# Fitting a nanobody to small nuclear ribonucleoprotein E

This site on small nuclear ribonucleoprotein E poses a problem of mixed chemistry. Across a helix and neighbouring strands, aromatic and aliphatic side chains lie beside acidic ones. Burying the oily groups is favorable, but stripping water from a carboxylate is costly unless it finds a polar partner.

Target sequence: MSKKVQKVMVQPINLIFRYLQNRARIQIWLYEQNNLRIEGHIIGFDEYMNLVLDDAQEVHVKNKTKKQLGRILLKGDNITLIQNVAT

Starting nanobody: DVQLVESGGGLVQPGGSLRLSCAASGFTSSLYGQGWFRQAPGKEREFIGAIIISSGSTFYAVSEKGRFTISRDNSKNTLYLQMNSLRPEDTAVYYCAAARGFSLEERLMTYWGQGTLVTVSS

The predicted pose of the binder on its target:
């Protein structure tokens, strides 16, 4: 029972791993930010869910504009939601 | 403060198999991910596959699907690459790499071994 619960708690990082594996383009919602999001591809991560994103974009939700950021590091404690971007 | 040493390379016939080893030493408790890369003559180094040390989760480059298997013996701090159905185009220097995170990108790897040569020829 407790080991199965611990495996379930590791599963959020398994989702990050799958996004990296599939080269998925994702959108990231930021802590205390409702108008600014980050998009990109995960090319690296660690056990604290810090992410290295490539081809990253700053997404301004209200204006529907994007600003190119290139390669960035995003600290995991700034992340509230990660979702796949629909093709 | 981490050293990686590859071994197991050599000459093998097409269709054959070979198992590479990568022994890690030093401050290995800092490592989160390890991976295998290779570099054929005149080509850029390419990613083969990687593993998350704590969970054993593996990822492979699409081109290597089904022929190569990555495993790790954590008690020996040793990473393995089992290569099957080898072809002449698999001839390359094979490198082990490690990092405090997980990545497919060679430039995000912190530690590298010296490489071990695999030659696939009849």
């Amino acid at each position: 029972m407790s080991k199965k619960v611990q495996k379930v708690m590791v599963q959020p990082i398994n989702l990050i791993f799958r996004y990296l594996q599939n080269r998925a383009r994702i959108q990231i919602w930021l802590y205390e930010q409702n108008n600014l999001r980050i998009e990109g591809h995960i090319i690296g991560f660690d056990e604290y869910m810090n992410l290295v994103l490539d081809d990253a974009q700053e997404v301004h939700v209200k204006n529907k504009t994007k600003k190119q950021l290139g390669r960035i590091l995003l600290k995991g404690d700034n992340i509230t939601l990660i979702q796949n971007v629909a093709t | 403060d981490v050293q990686l040493v590859e071994s197991g390379g050599g000459l093998v016939q097409p269709g054959g198999s070979l198992r590479l080893s990568c022994a890690a030493s030093g401050f290995t408790s800092s490592l989160y991910g390890q991976g295998w890369f290779r570099q054929a003559p005149g080509k850029e180094r390419e990613f083969i596959g990687a593993i998350i040390i704590s969970s054993g989760s593996t990822f492979y480059a699409v081109s290597e699907k089904g022929r190569f298997t990555i495993s790790r013996d954590n008690s020996k701090n040793t990473l393995y690459l089992q290569m099957n159905s080898l072809r002449p185009e698999d001839t390359a220097v094979y490198y082990c790499a490690a990092a405090r995170g997980f990545s497919l990108e060679e430039r995000l790897m912190t530690y590298w071994g010296q490489g071990t040569l695999v030659t696939v020829s009849s």

None of these binders was made or assayed; all structures and outcomes were computed. Numbering runs sequentially along each chain, and CDR1 to CDR3 are the binder's variable loops.

## Round 1

Y32K+F59Y+F102A+L104F altered all three loops of the starting design, which had no reliably modelled placement on the target. The set shifted predicted binding unfavorably and was dropped. The variant could not be placed either, so no contacts explained the result.

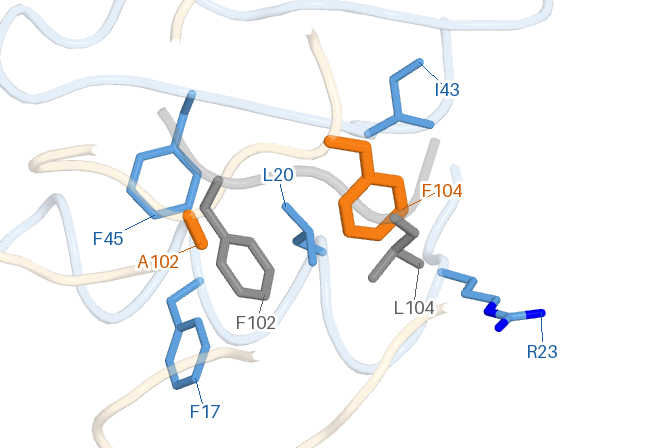
F102A and L104F near target F17, L20 and F45, with old side chains gray, new ones orange and target residues blue. The close-ups each come from a single predicted structure, whose polar contacts are dashed; some don't hold up in repeat predictions, and the text doesn't count them.

## Round 2

Y32F+F102L+R107K+L108Y changed CDR1 and CDR3, again with no established contacts to begin from. These mutations disfavored predicted binding, and the starting design stayed. The binder's position remained uncertain, leaving the cause unknown.

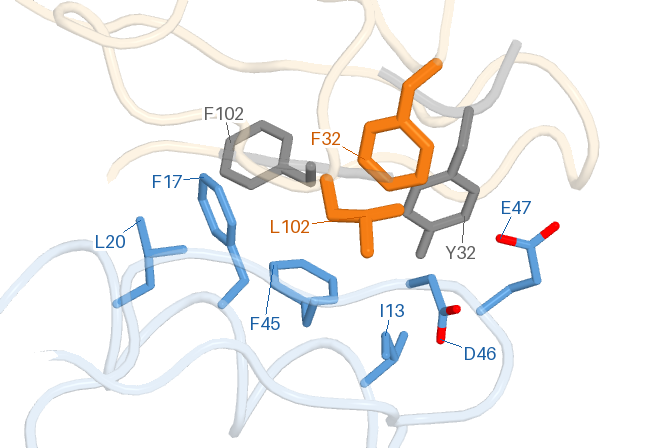
F102L and Y32F near target F17, F45, D46 and E47.

## Round 3

G101L put a branched hydrocarbon in place of a CDR3 glycine with no defined contacts. The variant gained a great deal of predicted affinity and became the best design so far. The binder now adopted a definite pose, with L101 brushing target G44, F45, D46 and V52. Such light contact suggested that leucine also helped by restricting a loop that glycine had left flexible.

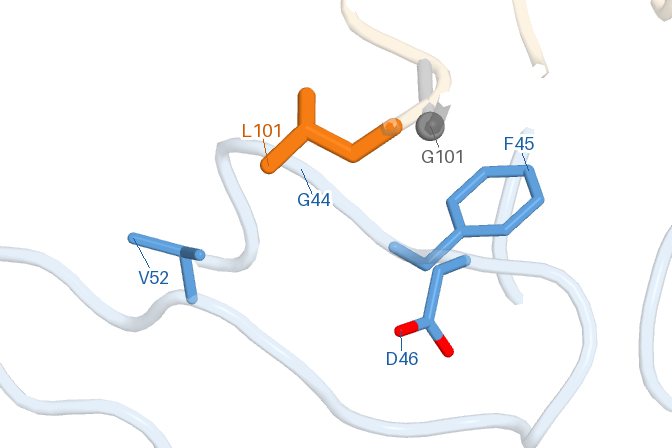
G101L beside target G44, F45, D46 and V52.

## Round 4

F59M+L101Y+F102W+E105R replaced that leucine and three other contact residues. In CDR2, F59 lay against target F17. In CDR3, E105 rested on target I43, while F102 met target F17 and F45, sharing a backbone hydrogen bond with the latter.

Relative to the best design so far, the predicted interaction was much weaker, and the set was discarded. No dependable pose remained, perhaps because larger rings crowded positions 101 and 102.

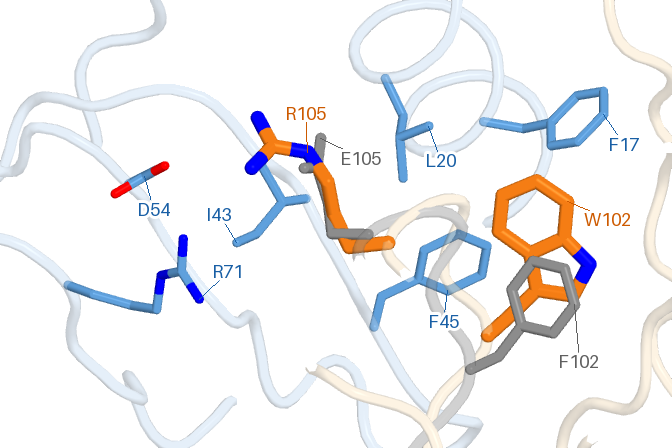
F102W and E105R with target F17, I43, F45 and R71.

## Round 5

Before I52V+F59L+S103R+L104K, CDR2 residues I52 and F59 touched target I13, F45 and F17. In CDR3, S103 hydrogen-bonded to the backbone of target I43, and L104 covered target F17, L20 and Q21. Incorporating the set sharply reduced predicted affinity, so it was dropped. The pose became uncertain, possibly because two long cations were hard to accommodate on a largely nonpolar surface.

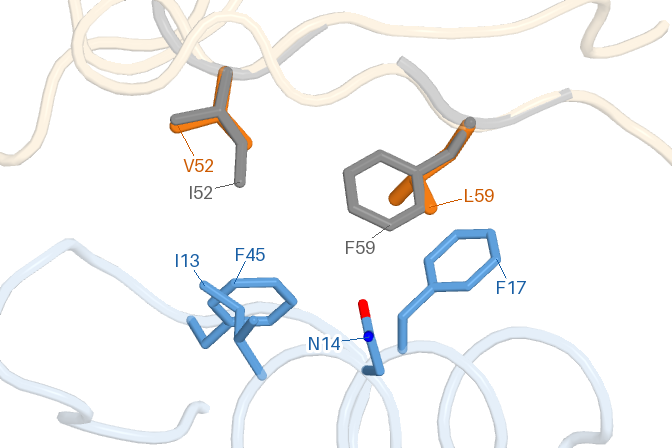
F59L and I52V, overlaid on the earlier pose, near target I13, F17 and F45.

## Round 6

I52V+F59W+L104M+E105M revisited the CDR2 pair, along with the CDR3 residues lying on the target's helix and I43. It shifted predicted binding very unfavorably and was not kept. V52 lost steady contact, W59 only grazed the helix, and M104 retained just target L20. M105 still met target I43 and L101 settled against target D46, but binder R107 lost its salt bridge to target D54. These losses probably added up.

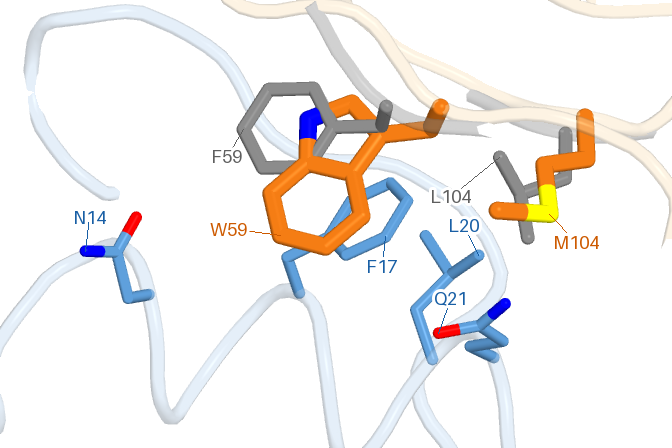
L104M and F59W with target F17, L20 and Q21.

## Round 7

Y32F+L104T removed the hydroxyl from a CDR1 ring lying against target D46 and E47, and shortened the leucine on the target's helix. The pair favored predicted binding and was carried forward. F32 added contact with target F45, T104 only skimmed target L20 and I43, and binder L108 reached target V52. A less polar ring may have suited target F45, although neither mutation was tried alone.

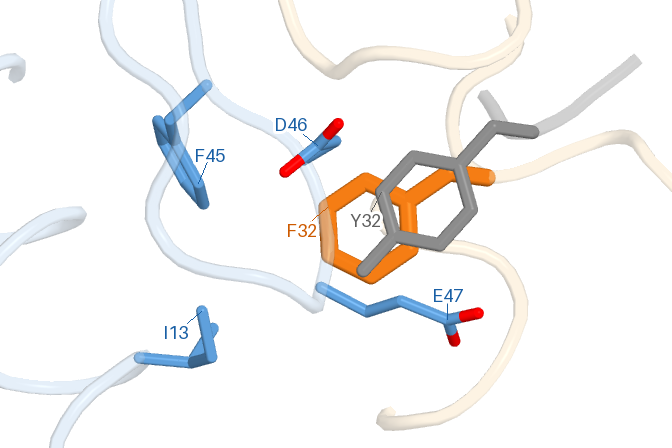
Y32F beside target F45, D46 and E47.

## Round 8

G33S+T104P changed a CDR1 glycine without lasting target contact and the threonine skimming target L20 and I43. The variant lost predicted affinity and was set aside. P104 sat against target L20, while S33 found no partner. Both mutations restrict the backbone, so loop strain was a possible cause.

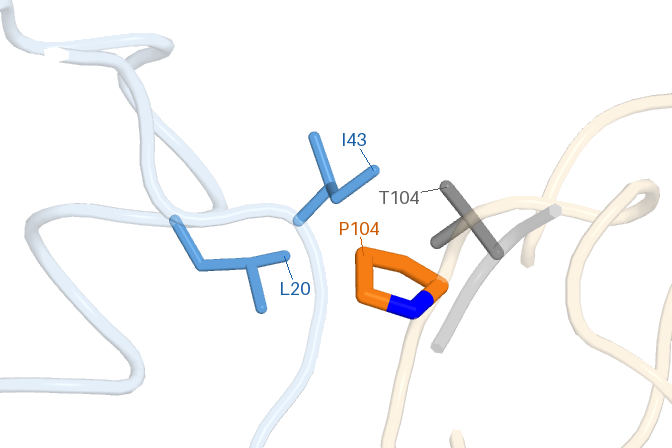
T104P near target L20 and I43.

## Round 9

F32Y+L101G restored two starting residues where both side chains had rested on target F45 and D46. It made the predicted interaction much weaker, so F32 and L101 stayed. Y32 met target I13 and F45, and G101 kept only faint contact. Binder F59 reached target L20 and R23, and E105 formed a salt bridge with target R71, but these gains apparently could not replace the leucine.

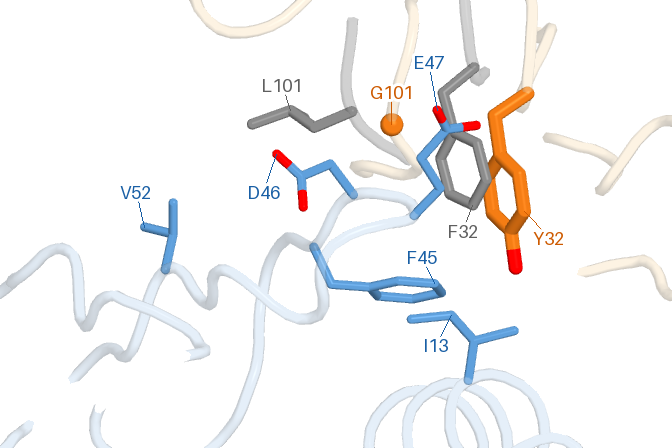
F32Y and L101G with target I13, F45 and D46.

## Round 10

T104V+E105D+E106D+T110D lay wholly in CDR3, where T104 and E105 touched target I43 and the other two had no regular partner. Incorporating it reduced predicted affinity, and it was dropped. Yet V104 made a backbone hydrogen bond with target I43, D105 paired with target R71, and F59 reached target L20. The contacts did not account for the decline.

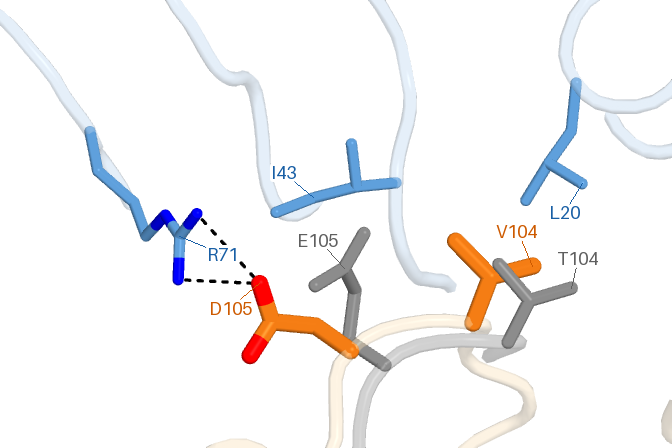
E105D and T104V with target L20, I43 and R71.

## Round 11

S57I+F59K changed two CDR2 residues resting on target F17, with F59 also against target Q21. The pair left predicted binding about where it was and was not adopted. Both replacements kept the same partners, suggesting that lysine's hydrocarbon stem could stand in for a ring here.

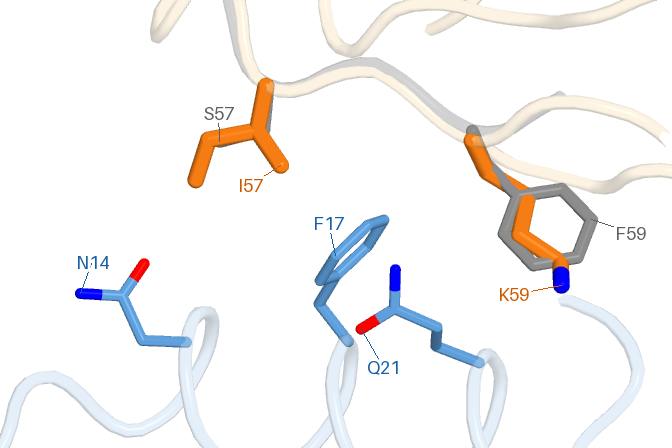
F59K and S57I beside target N14, F17 and Q21.

## Round 12

F32I+L101I put isoleucine at both positions covering target F45 and D46. This strongly disfavored predicted binding and was discarded. I32 kept only target D46, I101 met target F45 and V52, and the binder shifted. New hydrogen bonds formed to target E47 and Q21, but binder I52 and L108 lost their packing against target F45 and V52. Branching close to the backbone may have fitted poorly despite the nonpolar chemistry.

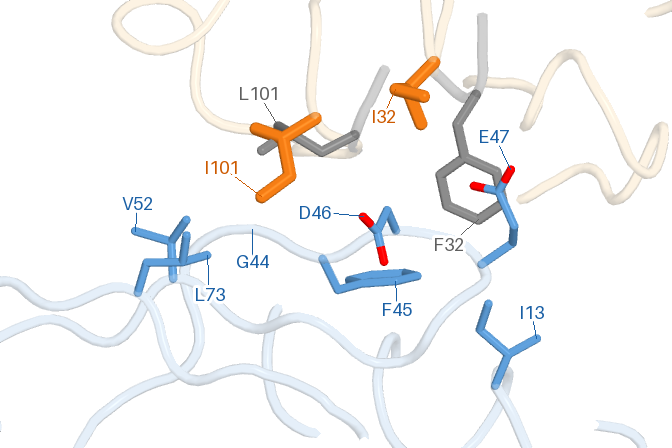
L101I and F32I with target F45, D46 and V52.

## Round 13

S55G+F59S+E105D+T110R spanned CDR2 and CDR3. F59 had lain on target F17 and Q21 and E105 on target I43, while the others made no lasting contact. The variant gained predicted affinity and became the best design so far.

S59 kept both partners and added a hydrogen bond to target Q21, whose amide suits a hydroxyl. D105 only grazed target I43, and G55 and R110 stayed unengaged. The new bond plausibly helped, but its share could not be separated.

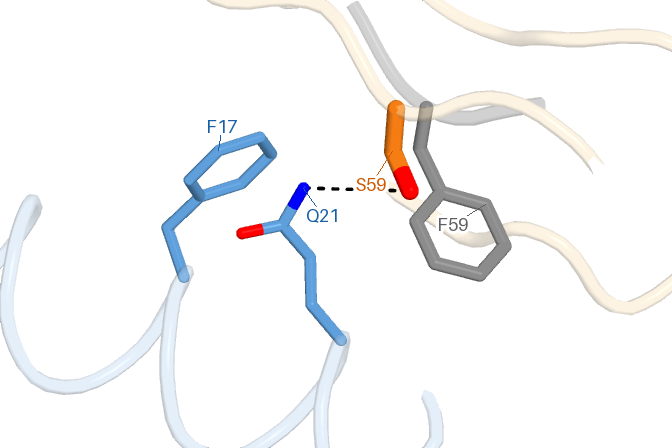
F59S beside target F17 and Q21.

## Round 14

S103G+T104A stripped two CDR3 hydroxyls: S103 had bonded to the backbone of target I43, and T104 had skimmed target L20 and I43. The predicted interaction became much weaker, and the pair was dropped. Only glancing contacts remained at these positions, and binder D105 sat near the like-charged target D54. The lost bond, added flexibility and repulsion could all have contributed.

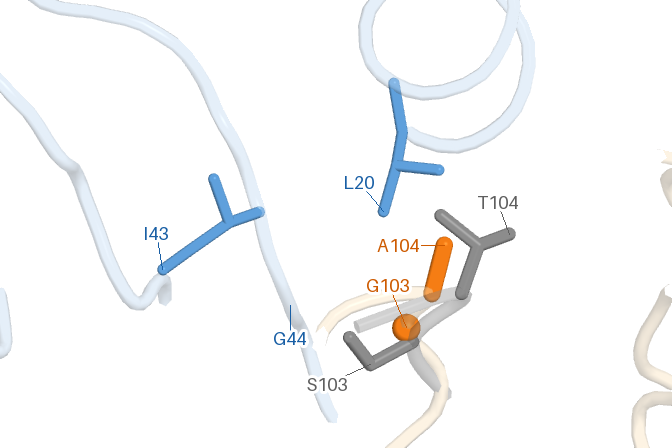
S103G and T104A with target L20, I43 and G44.

## Round 15

L101T+F102D placed polar groups where L101 had covered target F45 and D46, and F102 target F17, L20 and F45. Incorporating it greatly reduced predicted affinity, so it was not retained. The binder could no longer be placed reliably, probably in part because burying a carboxylate among hydrophobic residues is costly.

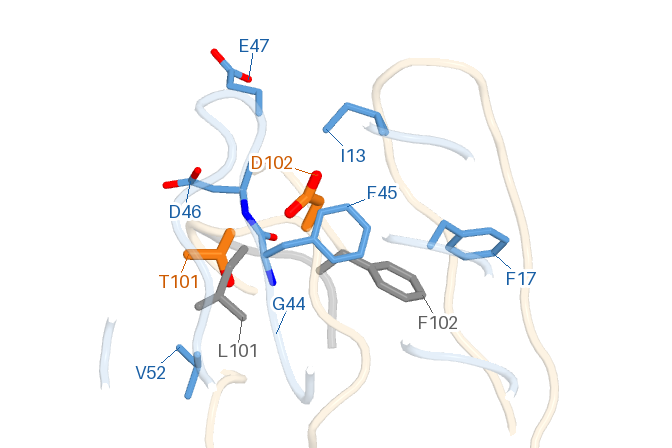
F102D and L101T, overlaid on the earlier pose, near target F17, F45 and D46.

## Round 16

F102Q+R107G replaced the same ring and the CDR3 arginine that paired with target D54 while lying near target R71. It shifted predicted binding very unfavorably and was discarded. Q102 preserved the backbone bond and contact with target F17 and F45, but lost target L20. G107 had no partner, and L101 slipped off target F45. A new bond from S57 to target N14 apparently could not offset the lost packing and salt bridge.

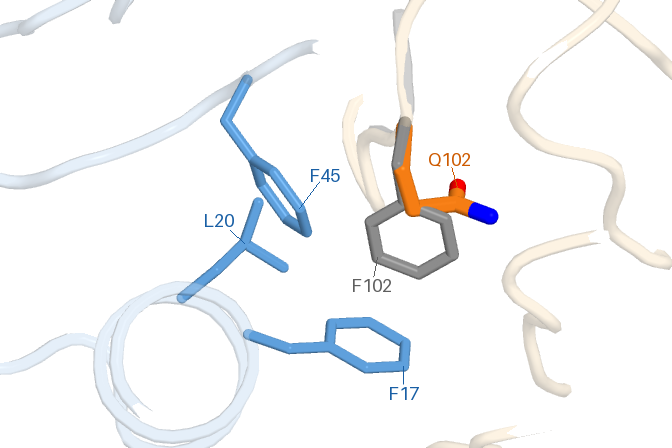
F102Q among target F17, L20 and F45.

## Round 17

T58I+S59G+L101N+R107Y changed two CDR2 residues hydrogen-bonded to target Q21, the leucine on target F45 and the arginine paired with target D54. The set strongly disfavored predicted binding and was dropped. Both hydrogen bonds disappeared, N101 kept only target D46, and Y107 made no lasting contact. Together these losses likely outweighed a new salt bridge from D105 to target R71.

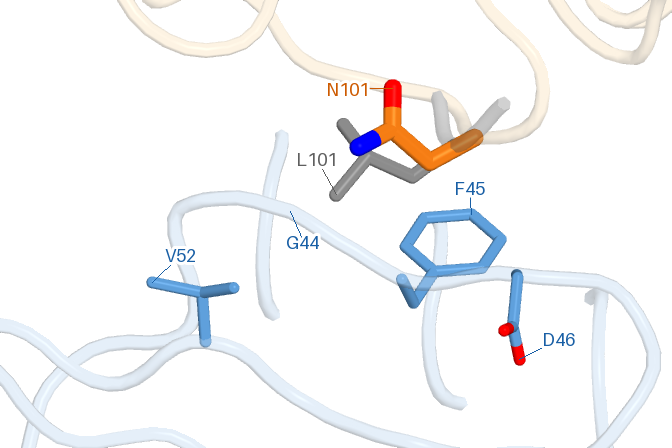
L101N beside target G44, F45, D46 and V52.

## Round 18

F32L+R100Q altered the ring spanning target F45, D46 and E47, and a CDR3 arginine grazing target D46. The variant lost predicted affinity and was not kept. L32 held only target D46, Q100 still grazed it, and L101 lost its packing against target F45. Leucine may have been too small, though removing a positive charge near acidic residues could also have mattered.

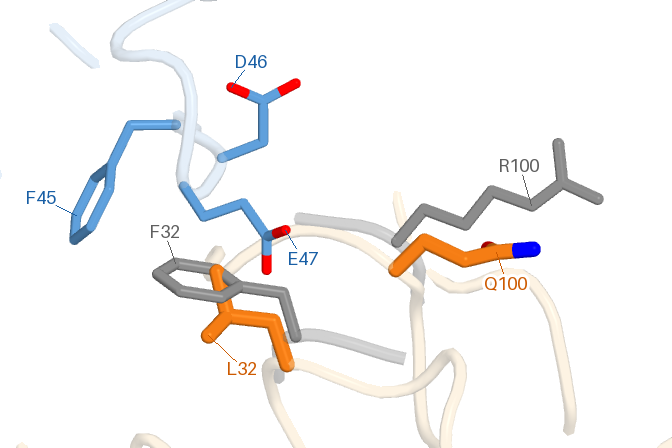
F32L and R100Q with target F45, D46 and E47.

## Round 19

F32W enlarged the CDR1 ring lying on target F45, D46 and E47. Relative to the best design so far, the predicted interaction was neither clearly stronger nor weaker, so F32 stayed. W32 kept all three partners, suggesting that either flat aromatic face could cover this patch.

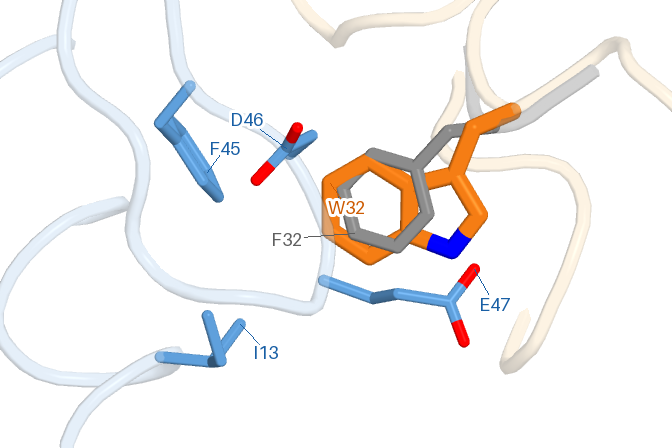
F32W beside target F45, D46 and E47.

## What this target wants from a binder

The best design overall came from round 13. It carried Y32F+S55G+F59S+G101L+L104T+E105D+T110R, with a confidently modelled interface and far better predicted binding than the start.

Final sequence: DVQLVESGGGLVQPGGSLRLSCAASGFTSSLFGQGWFRQAPGKEREFIGAIIISGGSTSYAVSEKGRFTISRDNSKNTLYLQMNSLRPEDTAVYYCAAARLFSTDERLMRYWGQGTLVTVSS

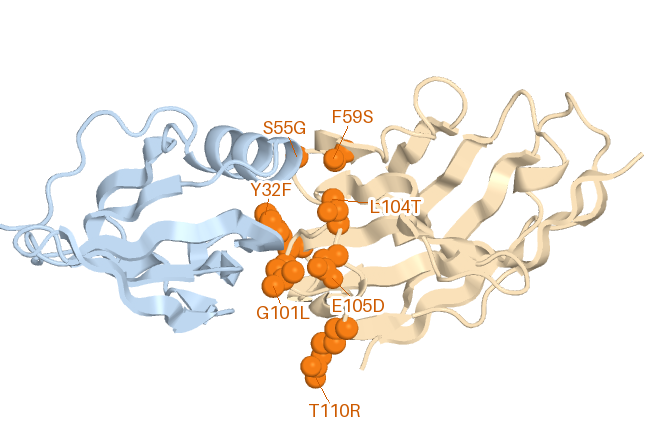
The whole final complex, with the target pale blue, the binder pale orange and side chains that differ from the start as orange spheres.

The predictions favored a hydrophobic core over target F17, L20 and F45, built from leucine at binder position 101, phenylalanine at 102, and phenylalanine or tryptophan at 32. Only the leucine's benefit was shown in isolation. Binder I52 and S57 added contact with target F17, and L108 covered target I43 and V52.

Around that core, they favored specific polar partners: serine at 103 for the backbone of target I43, arginine at 107 for target D54, and S59 with the T58 backbone for target Q21. Position 59 did not need a ring.

The changes to avoid, judged mostly from combined mutations, were glycine, polar or differently shaped residues at 101, replacement of F102, nonaromatic residues at 32, and loss of S103 or R107. New salt bridges to target R71 never came with better predicted binding, so the predictions favored preserving the core over adding contacts at its edge.